# Designing a minibinder against Citrobacter TorD

The site on the Citrobacter chaperone TorD poses a mixed chemical problem: a broad, largely hydrophobic surface of helices, with charges at its rim and a short strand offering backbone hydrogen bonds. A binder must cover the nonpolar part while satisfying the polar groups around it.

Target sequence: MLNVFERSLGRVLRRDSRQLELAADFASLFLLAPPASVSPYAGHYPHTTAAEERLQMNVLLVEQGLAARENEPSDHIAVQLALMARMVAKEEKFSAQYYFLHHHILCWAPLFRDACLVRDNEGFYPQAVNLIVRFMQEDEQYLESLLMDDFYFSSQR

Starting binder, 63 residues: NKLDRYLLELRAVLEEDDDDDDDDDDDEEKRERKKIALLQVVAGFLANVEDDDEDEVVKEVDK

Structure prediction before any mutation:
């Protein structure tokens, strides 16, 4: 729920030790050895492999004039989110935006979100993941509605 | 400090969300800006960018 997250964010901003606490939370959630951690890499989920997804992500990144930062495999959720933001900023066709959301992010990100929430549904990072996954699901529906409305005119963005 | 910047940016983006805009001319631009800002901020949180000189999850390559 957006209002719940906004209140949680306000409380985090008031804590003097938030930087240390959030770093510890991040490590506990994402950096511990499996299965204790939740993987933020698409290639660790059903549907694809790390090698295949990274190859496809690298092609898409180069098409946008980008590369993942050094030492970050390109199937990391953060890289996917950054690429999505780039596609929006470059005003890519809605069909291309929809394709990327549907086939590269939303095929696995809801599972990632659910695993994060199981670890700590009150934590900042699981709630941030929940927020962005819900936002992307709503954006996918919006893009789909735009594509359906333009289906009869053949002219697409 | 990067964390504080991202936290403040996230709050700012979310506070715009209570604005169900009345001006049709601005709706798509506001939607697009909010989309970009939210994706970028959450990407920053999830990327664990703790180095002081690494602000971006992705980097520009040859245009």
């Amino acid at each position: 729920m957006l209002n719940v997250f906004e209140r949680s964010l306000g409380r985090v901003l008031r804590r003097d030790s938030r930087q240390l606490e959030l770093a510890a939370d991040f490590a506990s959630l994402f950096l511990l050895a499996p299965p204790a951690s939740v993987s933020p890499y698409a290639g660790h989920y059903p549907h694809t492999t790390a090698a295949e997804e990274r190859l496809q992500m690298n092609v898409l990144l180069v098409e946008q004039g980008l590369a993942a930062r050094e030492n970050e495999p390109s199937d990391h959720i953060a890289v996917q989110l950054a690429l999505m933001a780039r596609m929006v900023a470059k005003e890519e066709k809605f069909s291309a935006q929809y394709y990327f959301l549907h086939h590269h992010i939303l095929c696995w990100a809801p599972l990632f979100r659910d695993a994060c929430l199981v670890r700590d549904n009150e934590g900042f990072y699981p709630q941030a993941v929940n927020l962005i996954v819900r936002f992307m699901q709503e954006d996918e529906q919006y893009l789909e509605s735009l594509l359906m409305d333009d289906f009869y005119f053949s002219s697409q963005r | 400090n990067k964390l504080d910047r991202y936290l403040l940016e996230l709050r700012a983006v979310l506070e715009e969300d209570d604005d169900d805009d009345d001006d049709d001319d601005d709706d798509e631009e506001k939607r697009e800006r909010k989309k970009i800002a939210l994706l970028q901020v959450v990407a920053g949180f999830l990327a664990n960018v703790e180095d002081d000189d690494e602000d971006e999850v992705v980097k520009e390559v040859d245009k």

The starting design lays two helices on this surface and pairs its tail with the target's strand. All structures and outcomes here are computed, and none has been measured. Each mutant is compared with the working design, the best so far. Substituted residues are always the binder's, and the residues they touch are the target's.

1. The first mutant combines L3K, E54D and V57D. L3, in the first helix, packs on Q19 and L22; in the loop before the strand, E54 grazes R69, and V57 rests on A78, V79 and A82. The set is predicted to be tolerated, without gain, so the starting design stays. K3 loses the leucine's packing, while D57 keeps the valine's backbone bond to R69, which may matter more than the side chain.

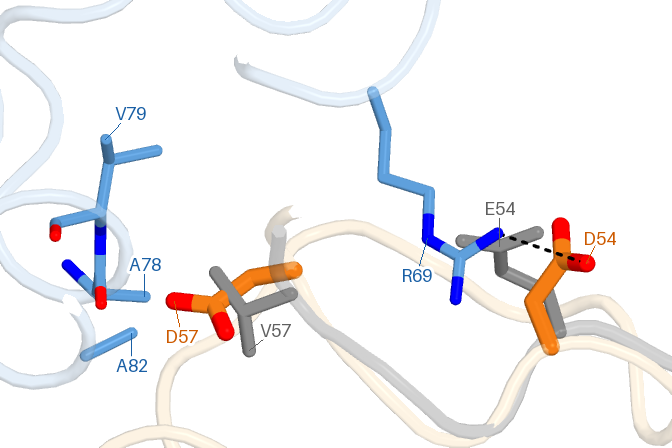
V57D and E54D beside target R69, A78, V79 and A82, with old side chains gray, new ones orange and target residues blue. Each close-up shows one of several predicted models, with close polar atoms joined by dashes; the description keeps to bonds found in a majority of the models.

2. A43L, F45Y and L46F all fall in the second helix, where A43 faces A78 and L81, F45 meets F124, and L46 sits against F30, I77 and V129. Predicted affinity decreases sharply, and no reliable binding mode emerges. Enlarging three neighboring interface residues may overfill the space.

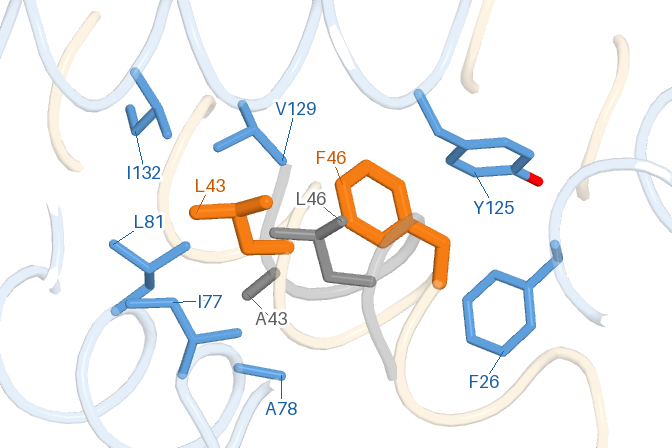
L46F and A43L overlaid on the working design's pose, near target F26, I77, A78, L81 and V129.

3. Next come L14V, K59L and E60D. L14 touches L2, F5 and L131; in the strand, K59 pairs with A67 and E60 forms a salt bridge with R86. The prediction is level, and nothing is kept. V14 settles on F5 and E6. The strand appears to slip by one residue: D60 takes over the backbone bond to A67, and L59 turns toward the nonpolar L61 and A82.

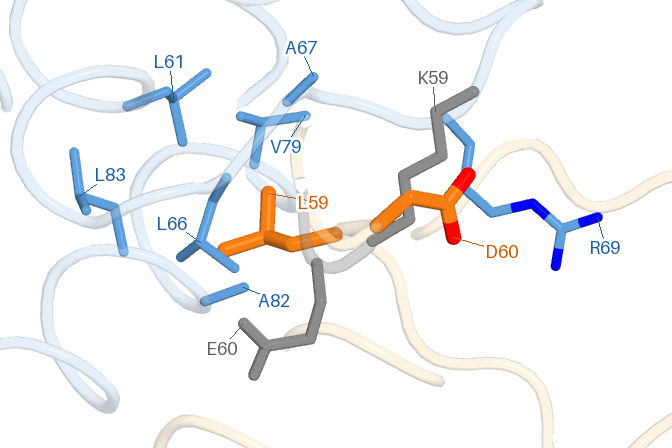
K59L and E60D with target L61, A67, R69 and A82.

4. K35H, I36Y and V61Q alter a salt bridge to D139, packing on V88 and A89, and a strand residue lying along G65, L66 and A67. This mutant is expected to be a weaker binder and is dropped. H35 makes only a hydrogen bond to D139, Y36 trades V88 for A85, and Q61 keeps the valine's contacts. The lost charge pair is a plausible cause, though it is not isolated.

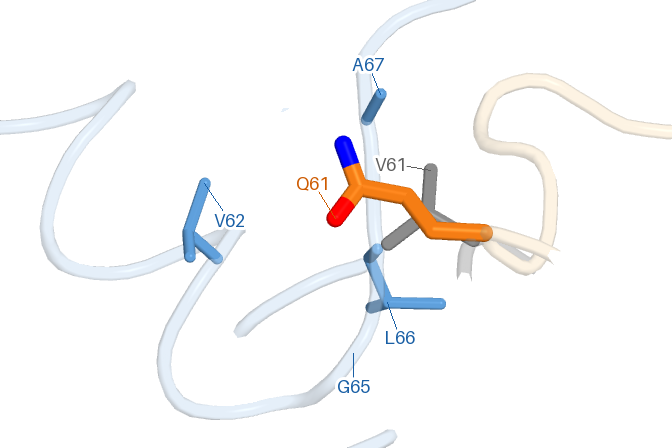
V61Q against target G65, L66 and A67.

5. L14I, R31Y and I36E replace residues touching, respectively, L2, F5 and L131; Y142; and V88 and A89. Predicted affinity holds steady, leaving the working design in place. I14 gives up L131 for E6, and Y31 adds F135 and a hydrogen bond to D139. E36 keeps the isoleucine's partners, presumably through its aliphatic stem.

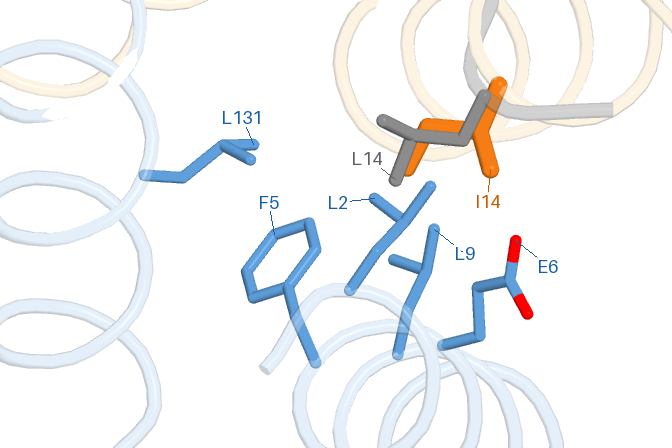
L14I near target L2, F5, E6 and L131.

6. In R31E, L38I and E50G, the arginine lies on Y142, the leucine on I132 and F135, and the loop glutamate has no lasting partner. The mutant comes out even in the prediction and is not adopted. E31 leaves the target and I38 retains only F135, suggesting that the lost contacts contribute little.

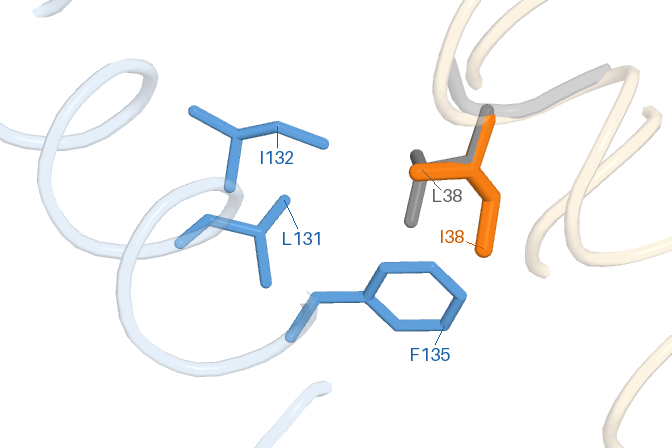
L38I beside target L131, I132 and F135.

7. K35E, A43Y and V57A change the partner of D139, the alanine facing A78 and L81, and the valine on A78, V79 and A82. The combination is predicted to be severely damaging, with no dependable complex. E35 would face a like charge, and tyrosine may not fit at 43; either could explain the loss.

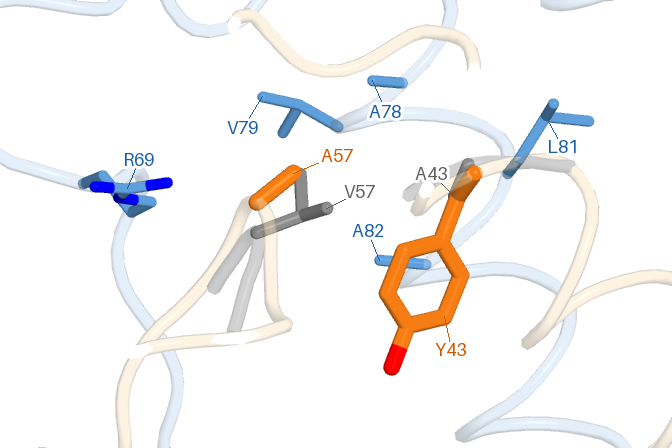
V57A and A43Y with target R69, A78, V79, L81 and A82.

8. L38M, L46M and N48M put methionine at the contact with I132 and F135, in the pocket of F30, I77 and V129, and at a loop position skimming F26, L31 and R69. They are predicted to be tolerated, but are not carried forward. M38 swaps I132 for L131, and M48 remains peripheral. M46 also reaches A78 and F112, its flexible chain probably adapting to the pocket.

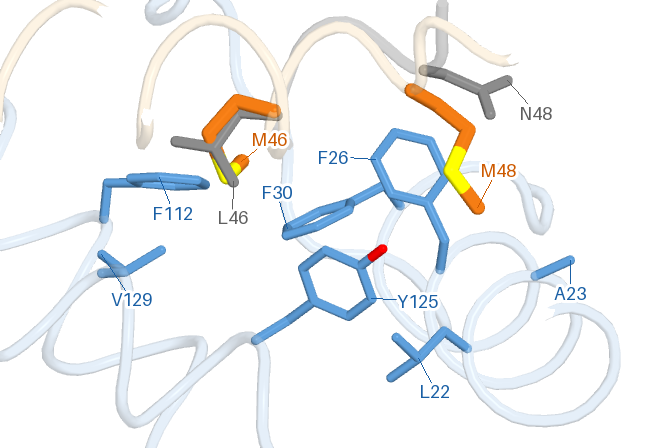
L46M and N48M among target F26, F30, F112, Y125 and V129.

9. With L38H, N48D and E60Y, the contacts at stake are I132 and F135, a light touch near F26, and the R86 salt bridge. Predicted binding is about unchanged, as is the choice of working design. H38 holds F135, D48 packs on F26 and Y60 lies on L66. The salt bridge seems dispensable.

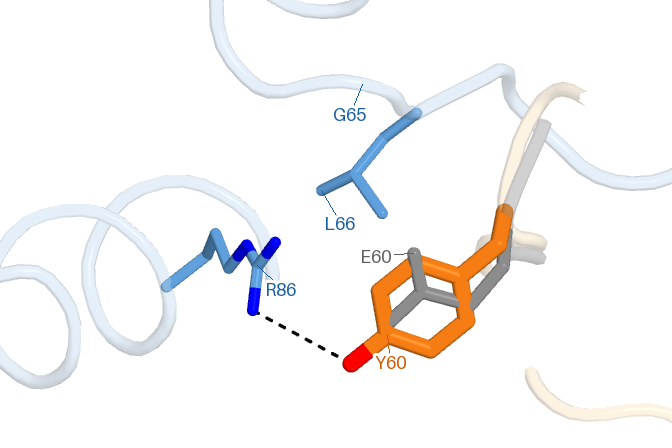
E60Y near target G65, L66 and R86.

10. L14V, which shortens the leucine on L2, F5 and L131, is joined by N48V and E54Y, at loop residues that only brush R69 and, for N48, F26 and L31. The prediction shows no clear difference, and the mutant is set aside. V14 loses L131, V48 gains packing on F26, and Y54 finds no stable partner, consistent with a permissive periphery.

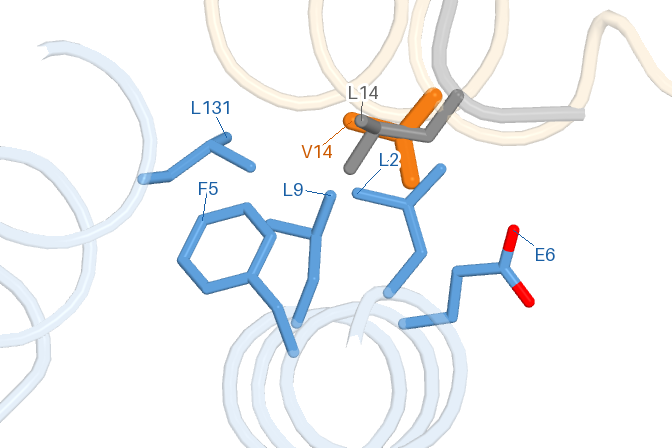
L14V with target L2, F5, E6 and L131.

11. L38I, L39T and L46F substitute the second helix's leucines: L38 on I132 and F135, L39 on M84, A85, I132 and M136, and L46 on F30, I77 and V129. The mutant comes out behind in the prediction. T39 reaches only L81 and A85, while F46 adds F26, H76 and F112. Since L38I was tolerated in mutant 6, underfilling at 39 or crowding at 46 is the likelier cost.

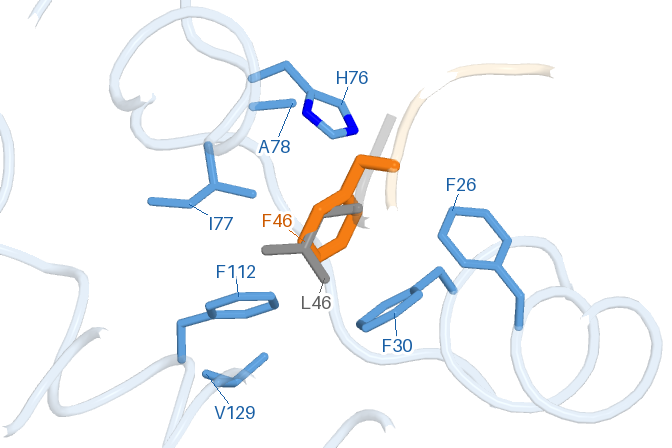
L46F amid target F26, F30, H76, I77, F112 and V129.

12. L10V, Q40W and A47V involve a leucine packed on F5, L9 and F124, a glutamine skimming A85, and an alanine just within reach of F26, R69, H76 and A78. A much weaker binder is expected, and the placement becomes uncertain. The light contacts at 40 and 47 may conceal a lack of room, although shortening L10 could also contribute.

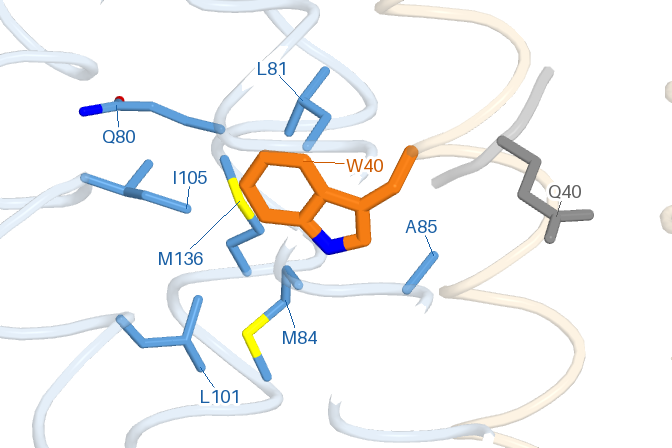
Q40W superimposed on the working design's pose, by target L81, M84, A85 and M136.

13. L10F and L39F enlarge the leucines on the F5 and M84 patches, while F45S removes the ring touching F124. Together they are predicted to be neutral and are not retained. F39 adds L81 and F135, so this site seems to accept a ring. F10 moves to L131, S45 makes only glancing contacts, and binder D4 loses its salt bridge to R18; gains and losses may cancel.

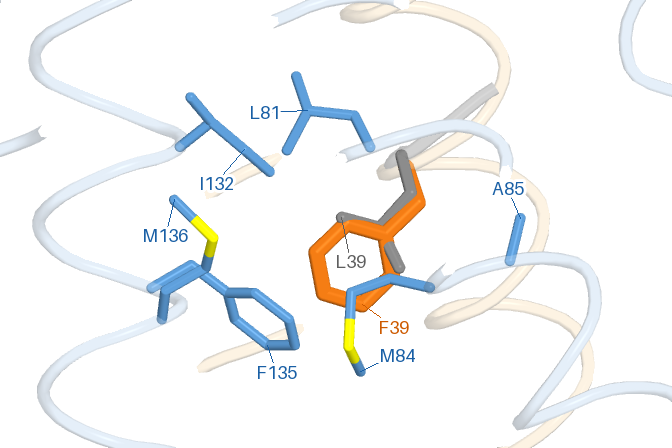
L39F with target L81, M84, A85, I132, F135 and M136.

14. L39Y, N48L and V61N act on the leucine between M84 and I132, the asparagine near F26 and the valine paired with G65. Predicted affinity hardly moves, and the working design stands. Y39 packs like the phenylalanine and hydrogen-bonds to D139, and L48 rests on F26. N61 keeps the backbone bond to G65, which apparently needs no hydrophobic side chain.

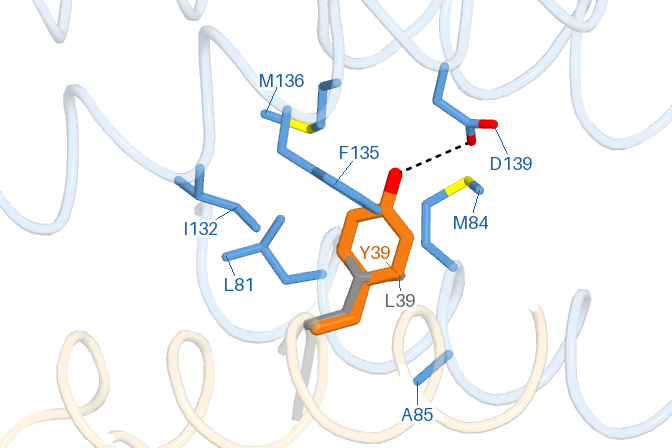
L39Y beside target M84, I132, F135, M136 and D139.

15. L14Y, V49D and K59M replace the leucine on L2, F5 and L131, a loop valine on R69 and the lysine paired with A67. These are predicted to be tolerated, with no benefit to keep. Y14 adds hydrogen bonds to E6 and the L2 backbone, D49 scarcely meets R69, and M59 preserves the strand pairing. Such exposed bonds may offer little over bonds to water.

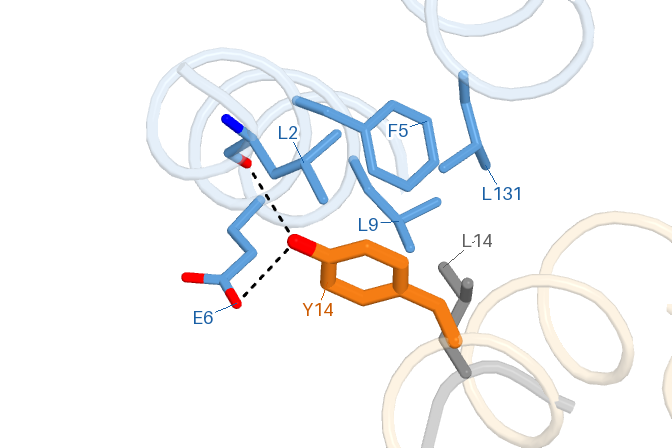
L14Y against target L2, F5, E6 and L131.

16. D17G, E28M and E50D affect two loop residues without lasting contacts and a glutamate that grazes Y142. The mutant ties in the prediction and is passed over. M28 finds F94, probably too peripheral to matter, while G17 and D50 remain unengaged.

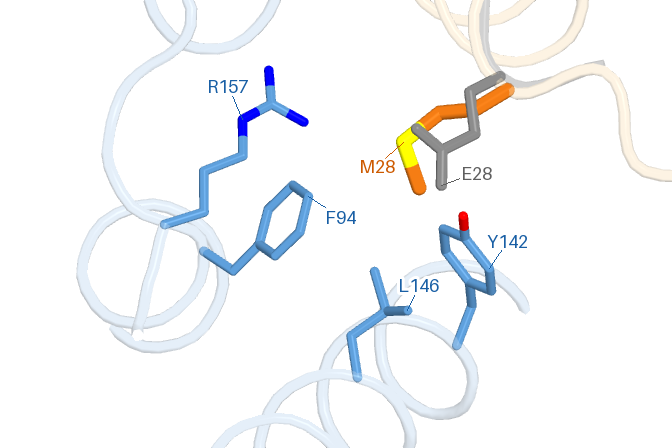
E28M near target F94 and Y142.

17. L14V, E50V and K59L change the leucine on L2, F5 and L131, the unengaged loop glutamate and the lysine paired with A67. This mutant is expected to be a stronger binder and becomes the working design. V14 packs on F5 and E6, V50 brushes Y125, and L59 covers L61 and A82 as binder V57 withdraws. Mutant 3 had L14V and K59L alongside E60D without gain, so E50V or retaining E60 may matter. Removing a charge near a nonpolar surface could help, but E50G brought no gain in mutant 6, and the contacts leave the cause open.

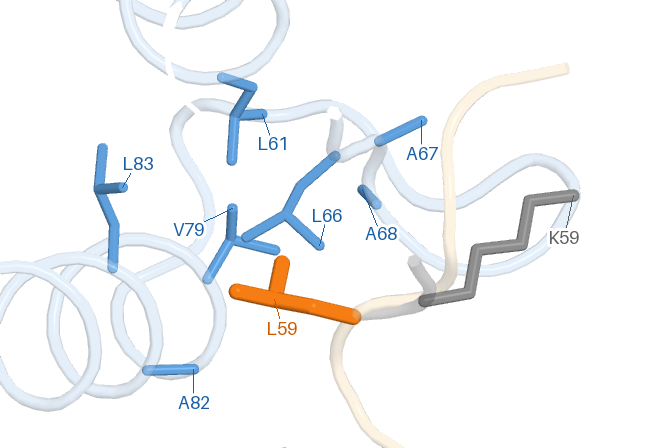
K59L with target L61, L66, A67, V79 and A82.

18. On this new background come A47G, E56S and K63Q. A47 hydrogen-bonds to R69 through its backbone, E56 forms a salt bridge with the same arginine, and the terminal K63 is unengaged. The set is predicted to be advantageous and is carried forward. G47 keeps the backbone bond, S56 hydrogen-bonds to R69, and Q63 stays free. Glycine may ease a tight helix end, in keeping with the A47V mutant, though the contacts alone do not explain the gain.

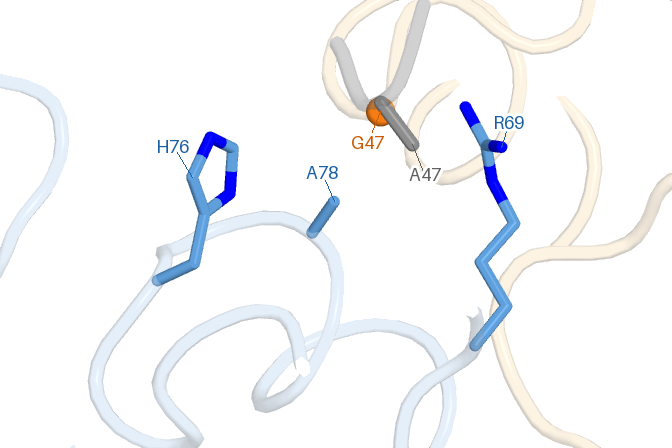
A47G beside target R69, H76 and A78.

The best design overall carries L14V, A47G, E50V, E56S, K59L and K63Q. It comes out far ahead of the start in the prediction, with a confidently modelled interface.

Final sequence: NKLDRYLLELRAVVEEDDDDDDDDDDDEEKRERKKIALLQVVAGFLGNVVDDDEDSVVLEVDQ

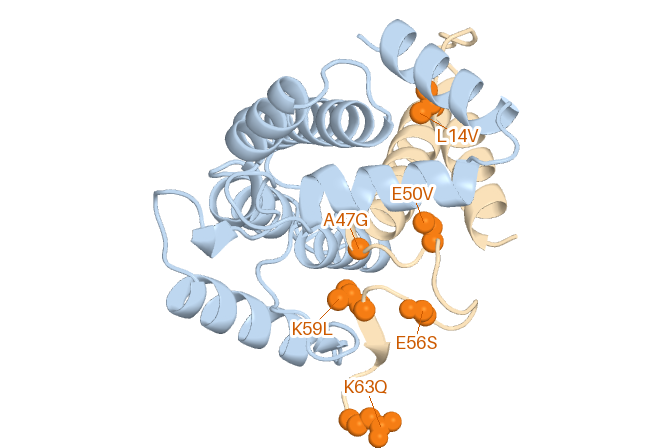
The final complex, with the target pale blue, the binder pale orange and side chains that differ from the start as orange spheres.

For this target, the predictions favor a hydrophobic second helix with carefully sized side chains. Binder position 39 suits leucine or an aromatic ring against target M84, I132 and M136, and position 46 suits leucine or methionine against target F30, I77 and V129. Position 43 is best left as alanine, and 47 as glycine or alanine. Lysine at 35 complements target D139. In the first helix, binder L7 and L10 cover the patch around target F5, L9 and F124, although that helix accepts more variation.

In the tail, the favored arrangement pairs the backbone of binder residues 58, 60 and 62 with target R69, A67 and G65, and turns binder V58 and L59 toward target A82. Binder G47, D52 and S56 supply further polar partners for target R69. The changes to avoid are bulk at 40, 43 or 47, phenylalanine at 46, threonine at 39 and loss of the positive charge at 35. Each appears only in mutants predicted to bind more weakly, though always alongside other substitutions.